User: The target is an mRNA interferase from Curtobacterium sp. Leaf261.

Target sequence: MVIRRGDVHWARLTQTDGLVKRRPVLVVQADRFNRSRIGSVLVVPLTSNTAAGEYPGNVFVPSSVSGLARDSVVTTPEVRSLQRHEVDERIAELPLSLVRDVDRGLRLVLGL

Starting minibinder sequence: MEELEKLLKEFEELLIRLYKRGKSKESAERMFKDNVDDMDATEEEEKALYKLLDEFLKEHYGQ

Predicted complex (target, then binder):
Amino acid sequence: MVIRRGDVHWARLTQTDGLVKRRPVLVVQADRFNRSRIGSVLVVPLTSNTAAGEYPGNVFVPSSVSGLARDSVVTTPEVRSLQRHEVDERIAELPLSLVRDVDRGLRLVLGL
Amino acid sequence: MEELEKLLKEFEELLIRLYKRGKSKESAERMFKDNVDDMDATEEEEKALYKLLDEFLKEHYGQ
């Protein structure tokens, strides 16, 4: 399976209650690392709680673009490190304009 | 406002997109289930959503 920055995947995430759940995530790890032998992938979850779009740095993603049933928000502060085997099938490739919005949000929330 | 009606419309639109793209019945079912599981639906919402799925599959895939 090919993992590329800007793609949306299903992934197995551990939730706050300790249970593992399949969630949609955006790959934010640079492709030079995705093509390497590194065993981990940096991702950001998407949430259907669209009120999250009000927070600085978060990015609204329409359902028609994400391939999900519902509109969603990329929650840029919630960067997660997953094992490659926890990243499942690709759902969609985000358009570059939204990837750039995510880039700006990540710079903001990470202080870069 | 009927949050359930909005939810059913959103999921029906997903099914229509998958059908128009030529996705198999099994692929559509899988994508539908993943989206339902992701939203932490209530028991009432799940029941209504899976009723919608069953009706859609019967109408468009003959099942």

All structures and effects of sequence changes are inferred from computational predictions, not measured.

In the first round, what do the binder replacements D34->R, N35->S and D38->F do?

Reply: Predicted affinity falls sharply, so the start remains the working design. On the binder's second helix, R34 gains a salt bridge to target E89 but faces like charge at target R22, the former partner of D34. S35 loses the hydrogen bond to the backbone of target A69. F38 gives up polar links to target K21 and R23 for broader packing. These effects cannot be separated here.

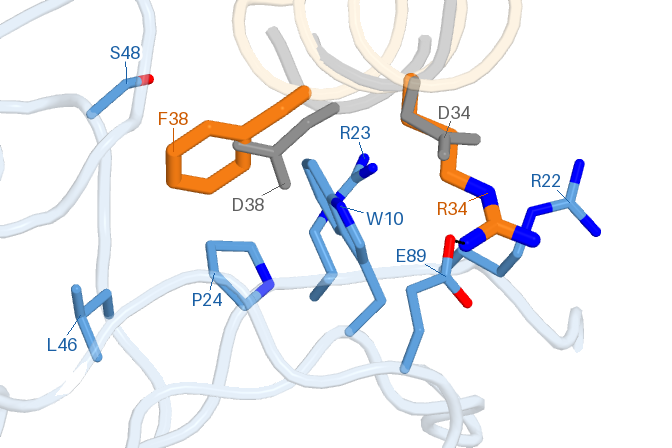
D38->F and D34->R near target W10, R22, R23 and E89, with old side chains gray, new ones orange and target residues blue. In every panel, a dashed line is a polar contact in that particular model; only those that persist from model to model count as bonds in the text.

User: What about F11->I, L14->I and R17->K on the first helix?

Reply: They bring a large fall in predicted affinity and are dropped. Binder F11 and L14 rest against target A69, and R17 hydrogen-bonds to the backbone of target L68. The variant has no reliable placement, so its contacts are unknown. Preserving charge and hydrophobic character appears insufficient.

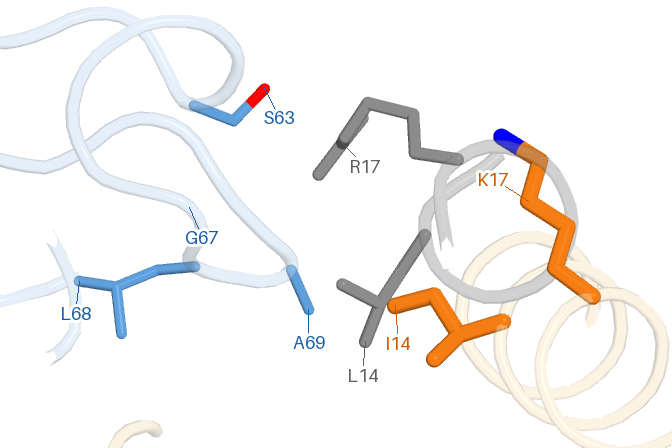
L14->I and R17->K beside target G67, L68 and A69.

User: And E10->F, L14->V and D40->Y?

Reply: Predicted affinity again falls steeply, and the working design stands. The aromatic rings cannot reproduce the salt bridges from E10 to target R70 and from loop residue D40 to target K21, while valine has less reach toward target A69. These losses may matter, but the new binding position is uncertain.

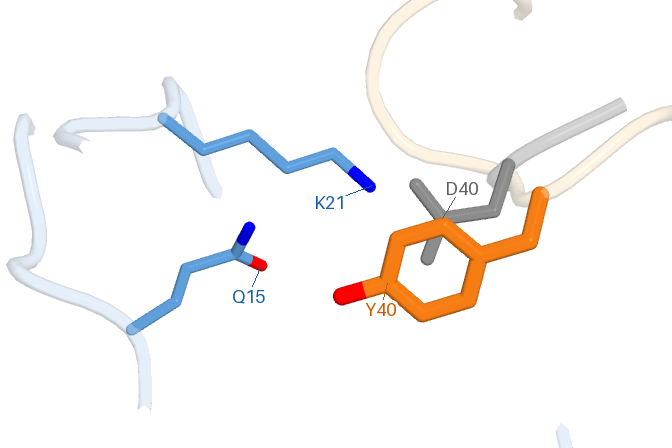
D40->Y, overlaid on the earlier pose, near target Q15 and K21.

User: How do R17->V, N35->M and D40->K fare?

Reply: Predicted affinity drops far, and none is kept. Valine and methionine cannot replace the side-chain hydrogen bonds to the target backbone at L68 and A69, and K40 reverses the charge facing target K21. Without a dependable modelled complex, these are only possible causes.

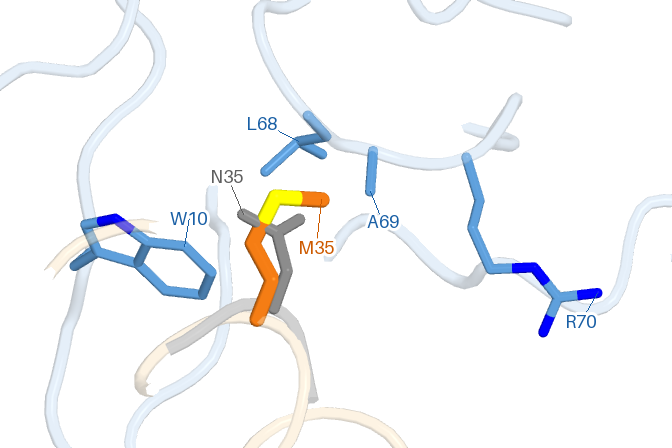
N35->M, overlaid on the earlier pose, among target W10, L68, A69 and R70.

User: What follows from L7->Q, E10->M and L14->H?

Reply: A steep fall in predicted affinity rules out this set. The original leucines lie against target R70 and A69, and E10 pairs with that same arginine. More polar packing residues and a missing charge may suit this target loop poorly, though the variant cannot be placed with confidence.

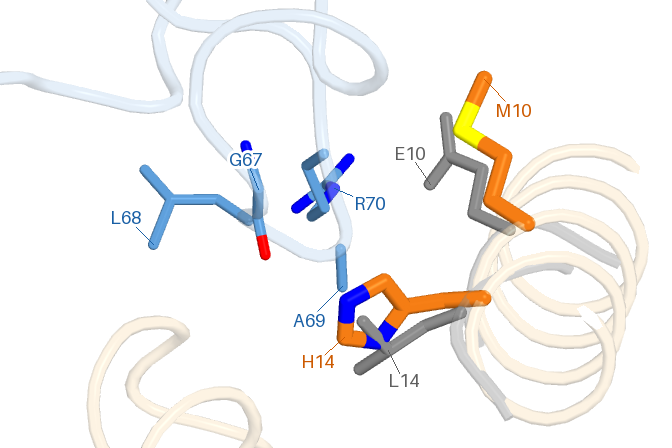
L14->H and E10->M, overlaid on the earlier pose, along target G67 to R70.

User: What does L14->F do alone?

Reply: Predicted affinity rises substantially, and F14 enters the working design. Leucine touches only target A69, whereas phenylalanine also reaches target L68. The larger, flat ring probably covers more of this nonpolar stretch of loop.

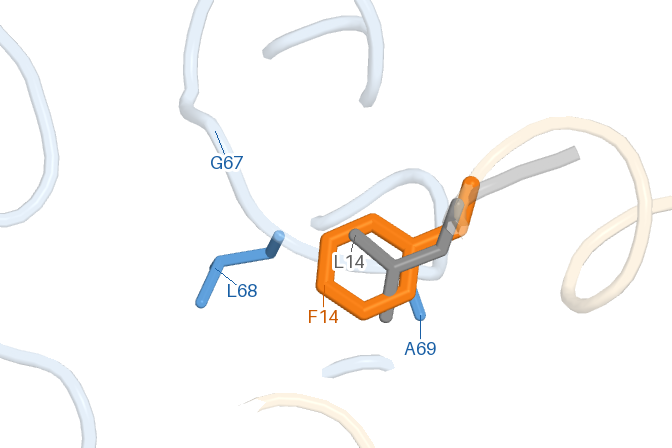
L14->F beside target G67, L68 and A69.

User: From there, what about E10->K, F11->Q and F14->W?

Reply: Predicted affinity falls heavily, so the F14 design stays. K10 puts positive charge where glutamate pairs with target R70, Q11 removes a ring lying on target A69 and R70, and tryptophan may be too bulky at binder position 14. No trustworthy arrangement emerges to distinguish these explanations.

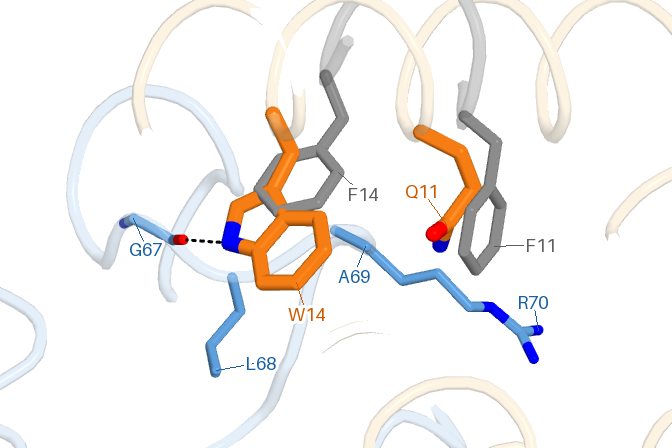
F14->W and F11->Q near target L68, A69 and R70.

User: What happens with R30->K, D38->F and M39->F on the second helix?

Reply: Predicted affinity rises, and all three are carried forward. Unlike R30, K30 forms a salt bridge to target E89, although it sits near positive target R22. F38 trades aspartate's polar links for packing across target W10, R23, P24, L46, T47 and S48. Where M39 only grazes target R70, F39 lies against target S48, L68, A69 and R70.

Broader packing plausibly outweighs the lost salt bridges, including that from binder D40 to target K21. No single replacement earns the credit, and the first round shows that F38 does not guarantee a gain.

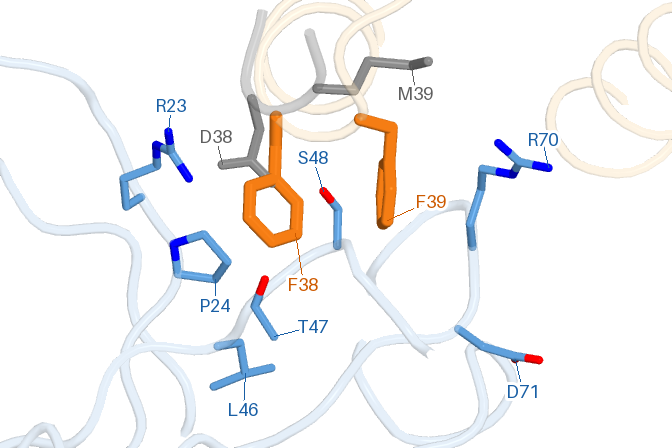
D38->F and M39->F among target R23, P24, L46, S48 and R70.

User: How about K30->E, D34->Y and N35->H?

Reply: The fall in predicted affinity is large, and they are discarded. E30 turns attraction to target E89 into likely repulsion, and Y34 exchanges a salt bridge to target R22 for a hydrogen bond. H35 keeps the bond to target A69, but binder F14, F38 and F39 each lose some packing, suggesting a disturbed fit.

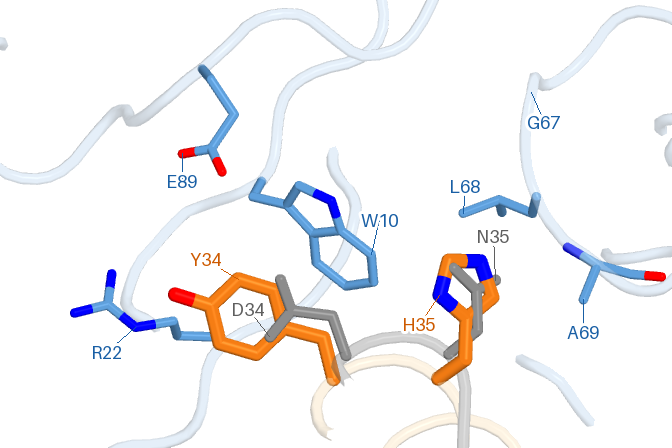
N35->H and D34->Y near target W10, R22, A69 and E89.

User: And E10->F, K30->D and F38->M?

Reply: Predicted affinity falls far below that of the working design, which is retained. The set removes the charges that pair with target R70 and E89, along with the ring spanning target W10, P24 and L46. The placement is too uncertain to show what methionine touches instead.

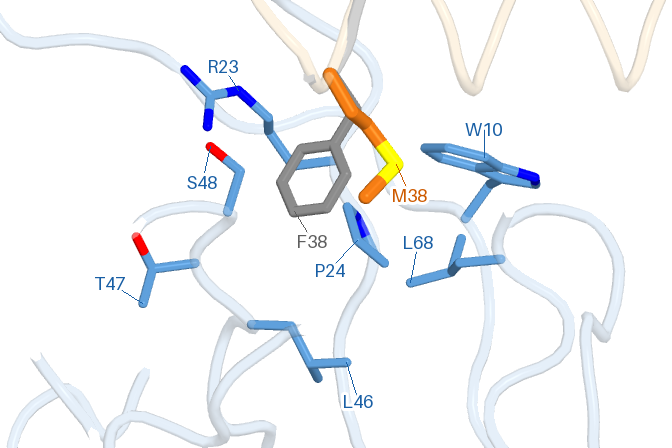
F38->M, overlaid on the earlier pose, near target W10, P24 and L46.

User: What does L7->I do by itself?

Reply: Predicted affinity is essentially unchanged, so L7 stays. Either side chain rests against target R70. Binder E3 gains a salt bridge to that arginine, with no evident benefit.

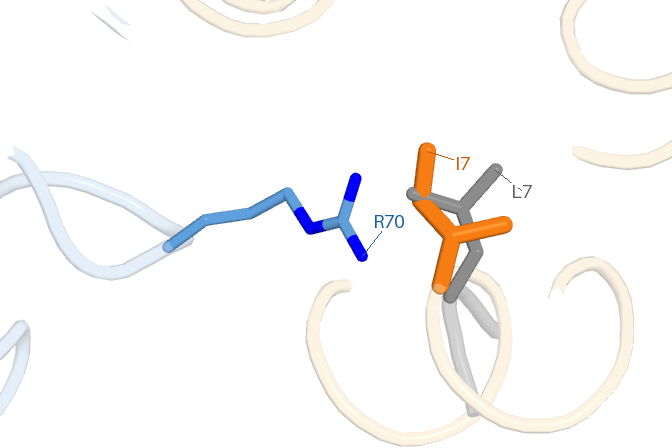
L7->I beside target R70.

User: What comes of L7->M, F11->M and F38->S?

Reply: Predicted affinity falls sharply, and the set is rejected. M7 still touches target R70, but M11 loses that contact while keeping target A69. Small, polar S38 touches target W10 and makes a backbone hydrogen bond to target R23, yet gives up the rest of the ring's packing. Binder R17 also loses its bond to target L68. Reduced coverage is a likely contributor.

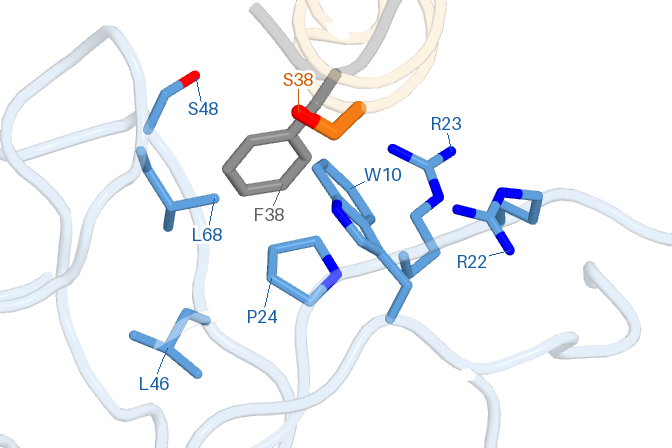
F38->S among target W10, R23, P24, L46 and S48.

User: What about F14->V, K30->E and N35->D?

Reply: This round also lowers predicted affinity greatly, leaving the working design intact. V14 retains target A69 but loses L68, the target contact that phenylalanine adds. E30 pairs with target R22 instead of E89. D35 preserves asparagine's contacts, though its charge may be costly against nonpolar target L68 and A69.

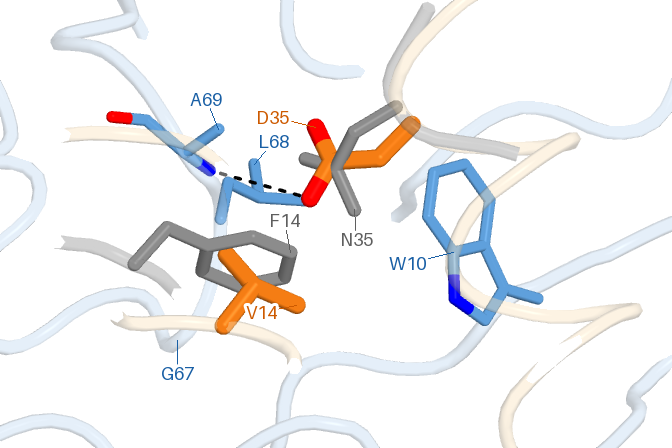
N35->D and F14->V near target W10, L68 and A69.

User: What is the effect of E2->K?

Reply: Predicted affinity holds about level, and E2 is kept. Neither side chain makes lasting target contact from the start of the first helix, which probably explains why charge reversal matters little.

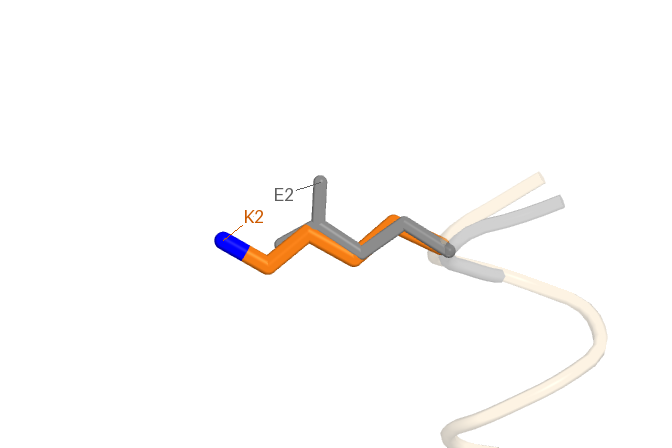
E2->K, with no target residue close enough to draw.

User: How do M1->D, L7->I and F11->Y turn out?

Reply: Predicted affinity rises, and all three join the working design. Binder position 1 still has no stable target contact, I7 keeps leucine's contact with target R70, and Y11 lies on target A69 and R70 as phenylalanine does. The salt bridge from binder E3 to target R70 appears again, but it accompanies L7->I alone without a gain. The contacts therefore leave this rise unexplained.

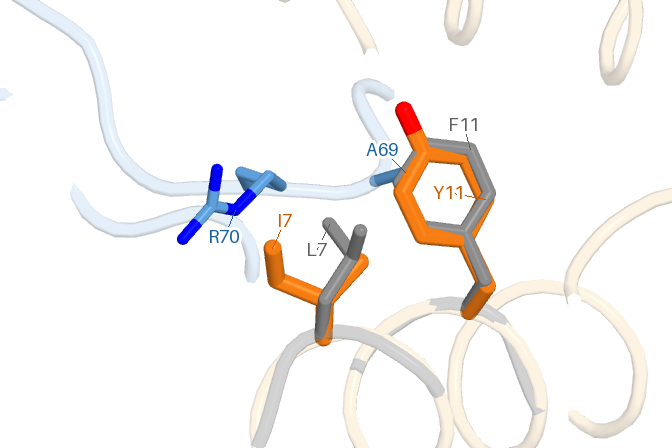
F11->Y and L7->I beside target A69 and R70.

User: And N35->I, F38->D and F39->N?

Reply: Predicted affinity drops steeply, so none is adopted. Isoleucine cannot make asparagine's hydrogen bond to target A69, and small polar groups replace the rings covering target W10, P24, S48 and L68. Lost packing is a reasonable inference, although the new contacts are unresolved.

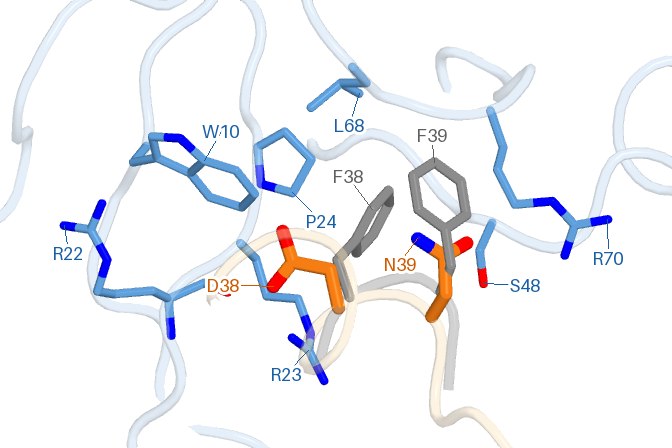
F38->D and F39->N, overlaid on the earlier pose, near target W10, P24, S48 and L68.

User: What happens with E10->W, R17->N and F39->N?

Reply: There is a large fall in predicted affinity, and the working design holds. The binder loses the acid that pairs with target R70, the long arginine that reaches the backbone of target L68, and a ring touching both. With no reliable placement, their shares remain unclear.

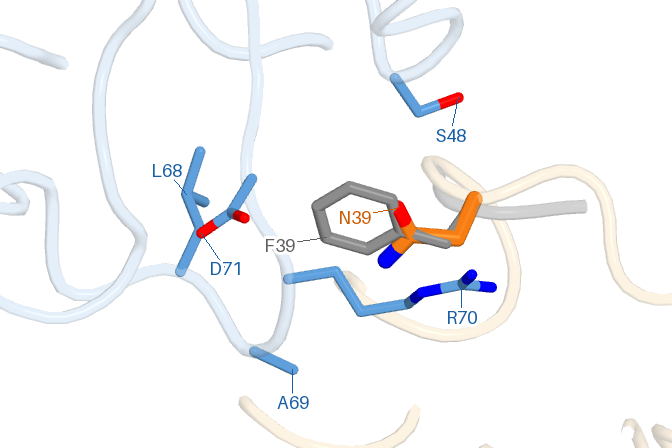
F39->N near target S48, L68 and R70.

User: What about R21->M, N35->S and D37->Y?

Reply: Predicted affinity falls, though less steeply, and these are not kept. Binder position 21 has no consistent target contact either way. S35 keeps the hydrogen bond to target A69 but no longer touches target L68, and Y37 swaps a salt bridge with target R23 for packing against target K21. Binder R17 also shifts its hydrogen bond from target L68 to S63. The new contacts apparently fail to make up for the old.

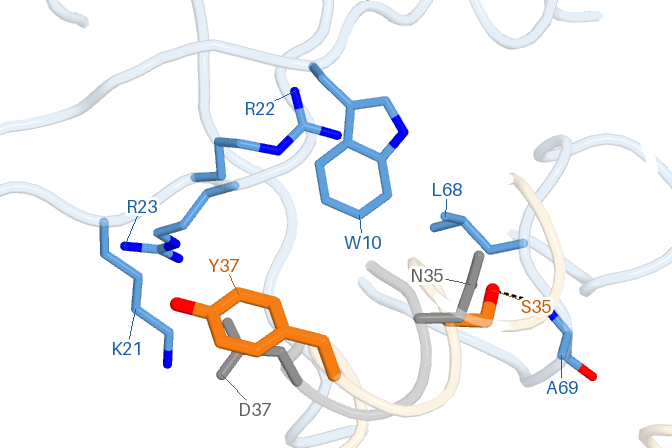
N35->S and D37->Y near target K21, R23, L68 and A69.

User: Which design is best overall?

Reply: It is the working design from round 15, with predicted affinity far above the start and a confidently modelled interface. It carries M1->D, L7->I, F11->Y, L14->F, R30->K, D38->F and M39->F.

Final sequence: DEELEKILKEYEEFLIRLYKRGKSKESAEKMFKDNVDFFDATEEEEKALYKLLDEFLKEHYGQ

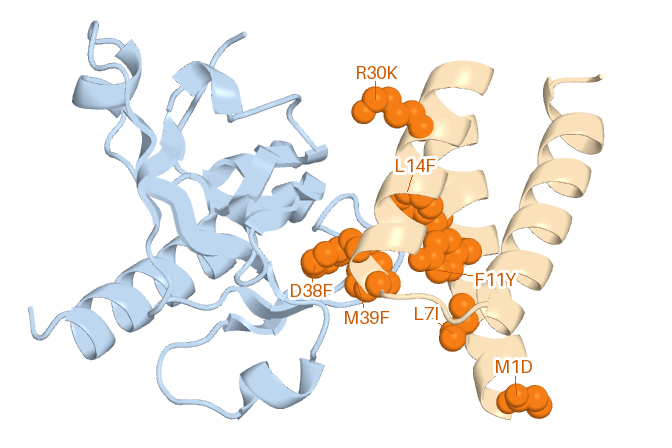
The whole final complex, with the target pale blue, the binder pale orange and side chains that differ from the start as orange spheres.

User: What does this target want from a binder?

Reply: The predictions favor aromatic packing on the target loop from L68 to R70, supplied by binder Y11, F14 and F39, with F38 covering the patch around target W10, P24 and L46. Only F14 shows its benefit in isolation.

Around these rings, they favor binder R17 and N35 for hydrogen bonds to the loop's backbone, and leucine or isoleucine at position 7. They also favor complementary charges: binder E10 with target R70, K30 with target E89, D34 with target R22, and D37 with target R23.

They disfavor sets that shrink the rings to small or polar side chains, remove those hydrogen-bond donors, or reverse charges at the interface. Extra bulk is no general remedy, since the sets putting aromatics at binder positions 10, 34, 37 or 40, or tryptophan at 14, all lower predicted affinity. These cautions come from combined replacements, so they are less certain for any single position.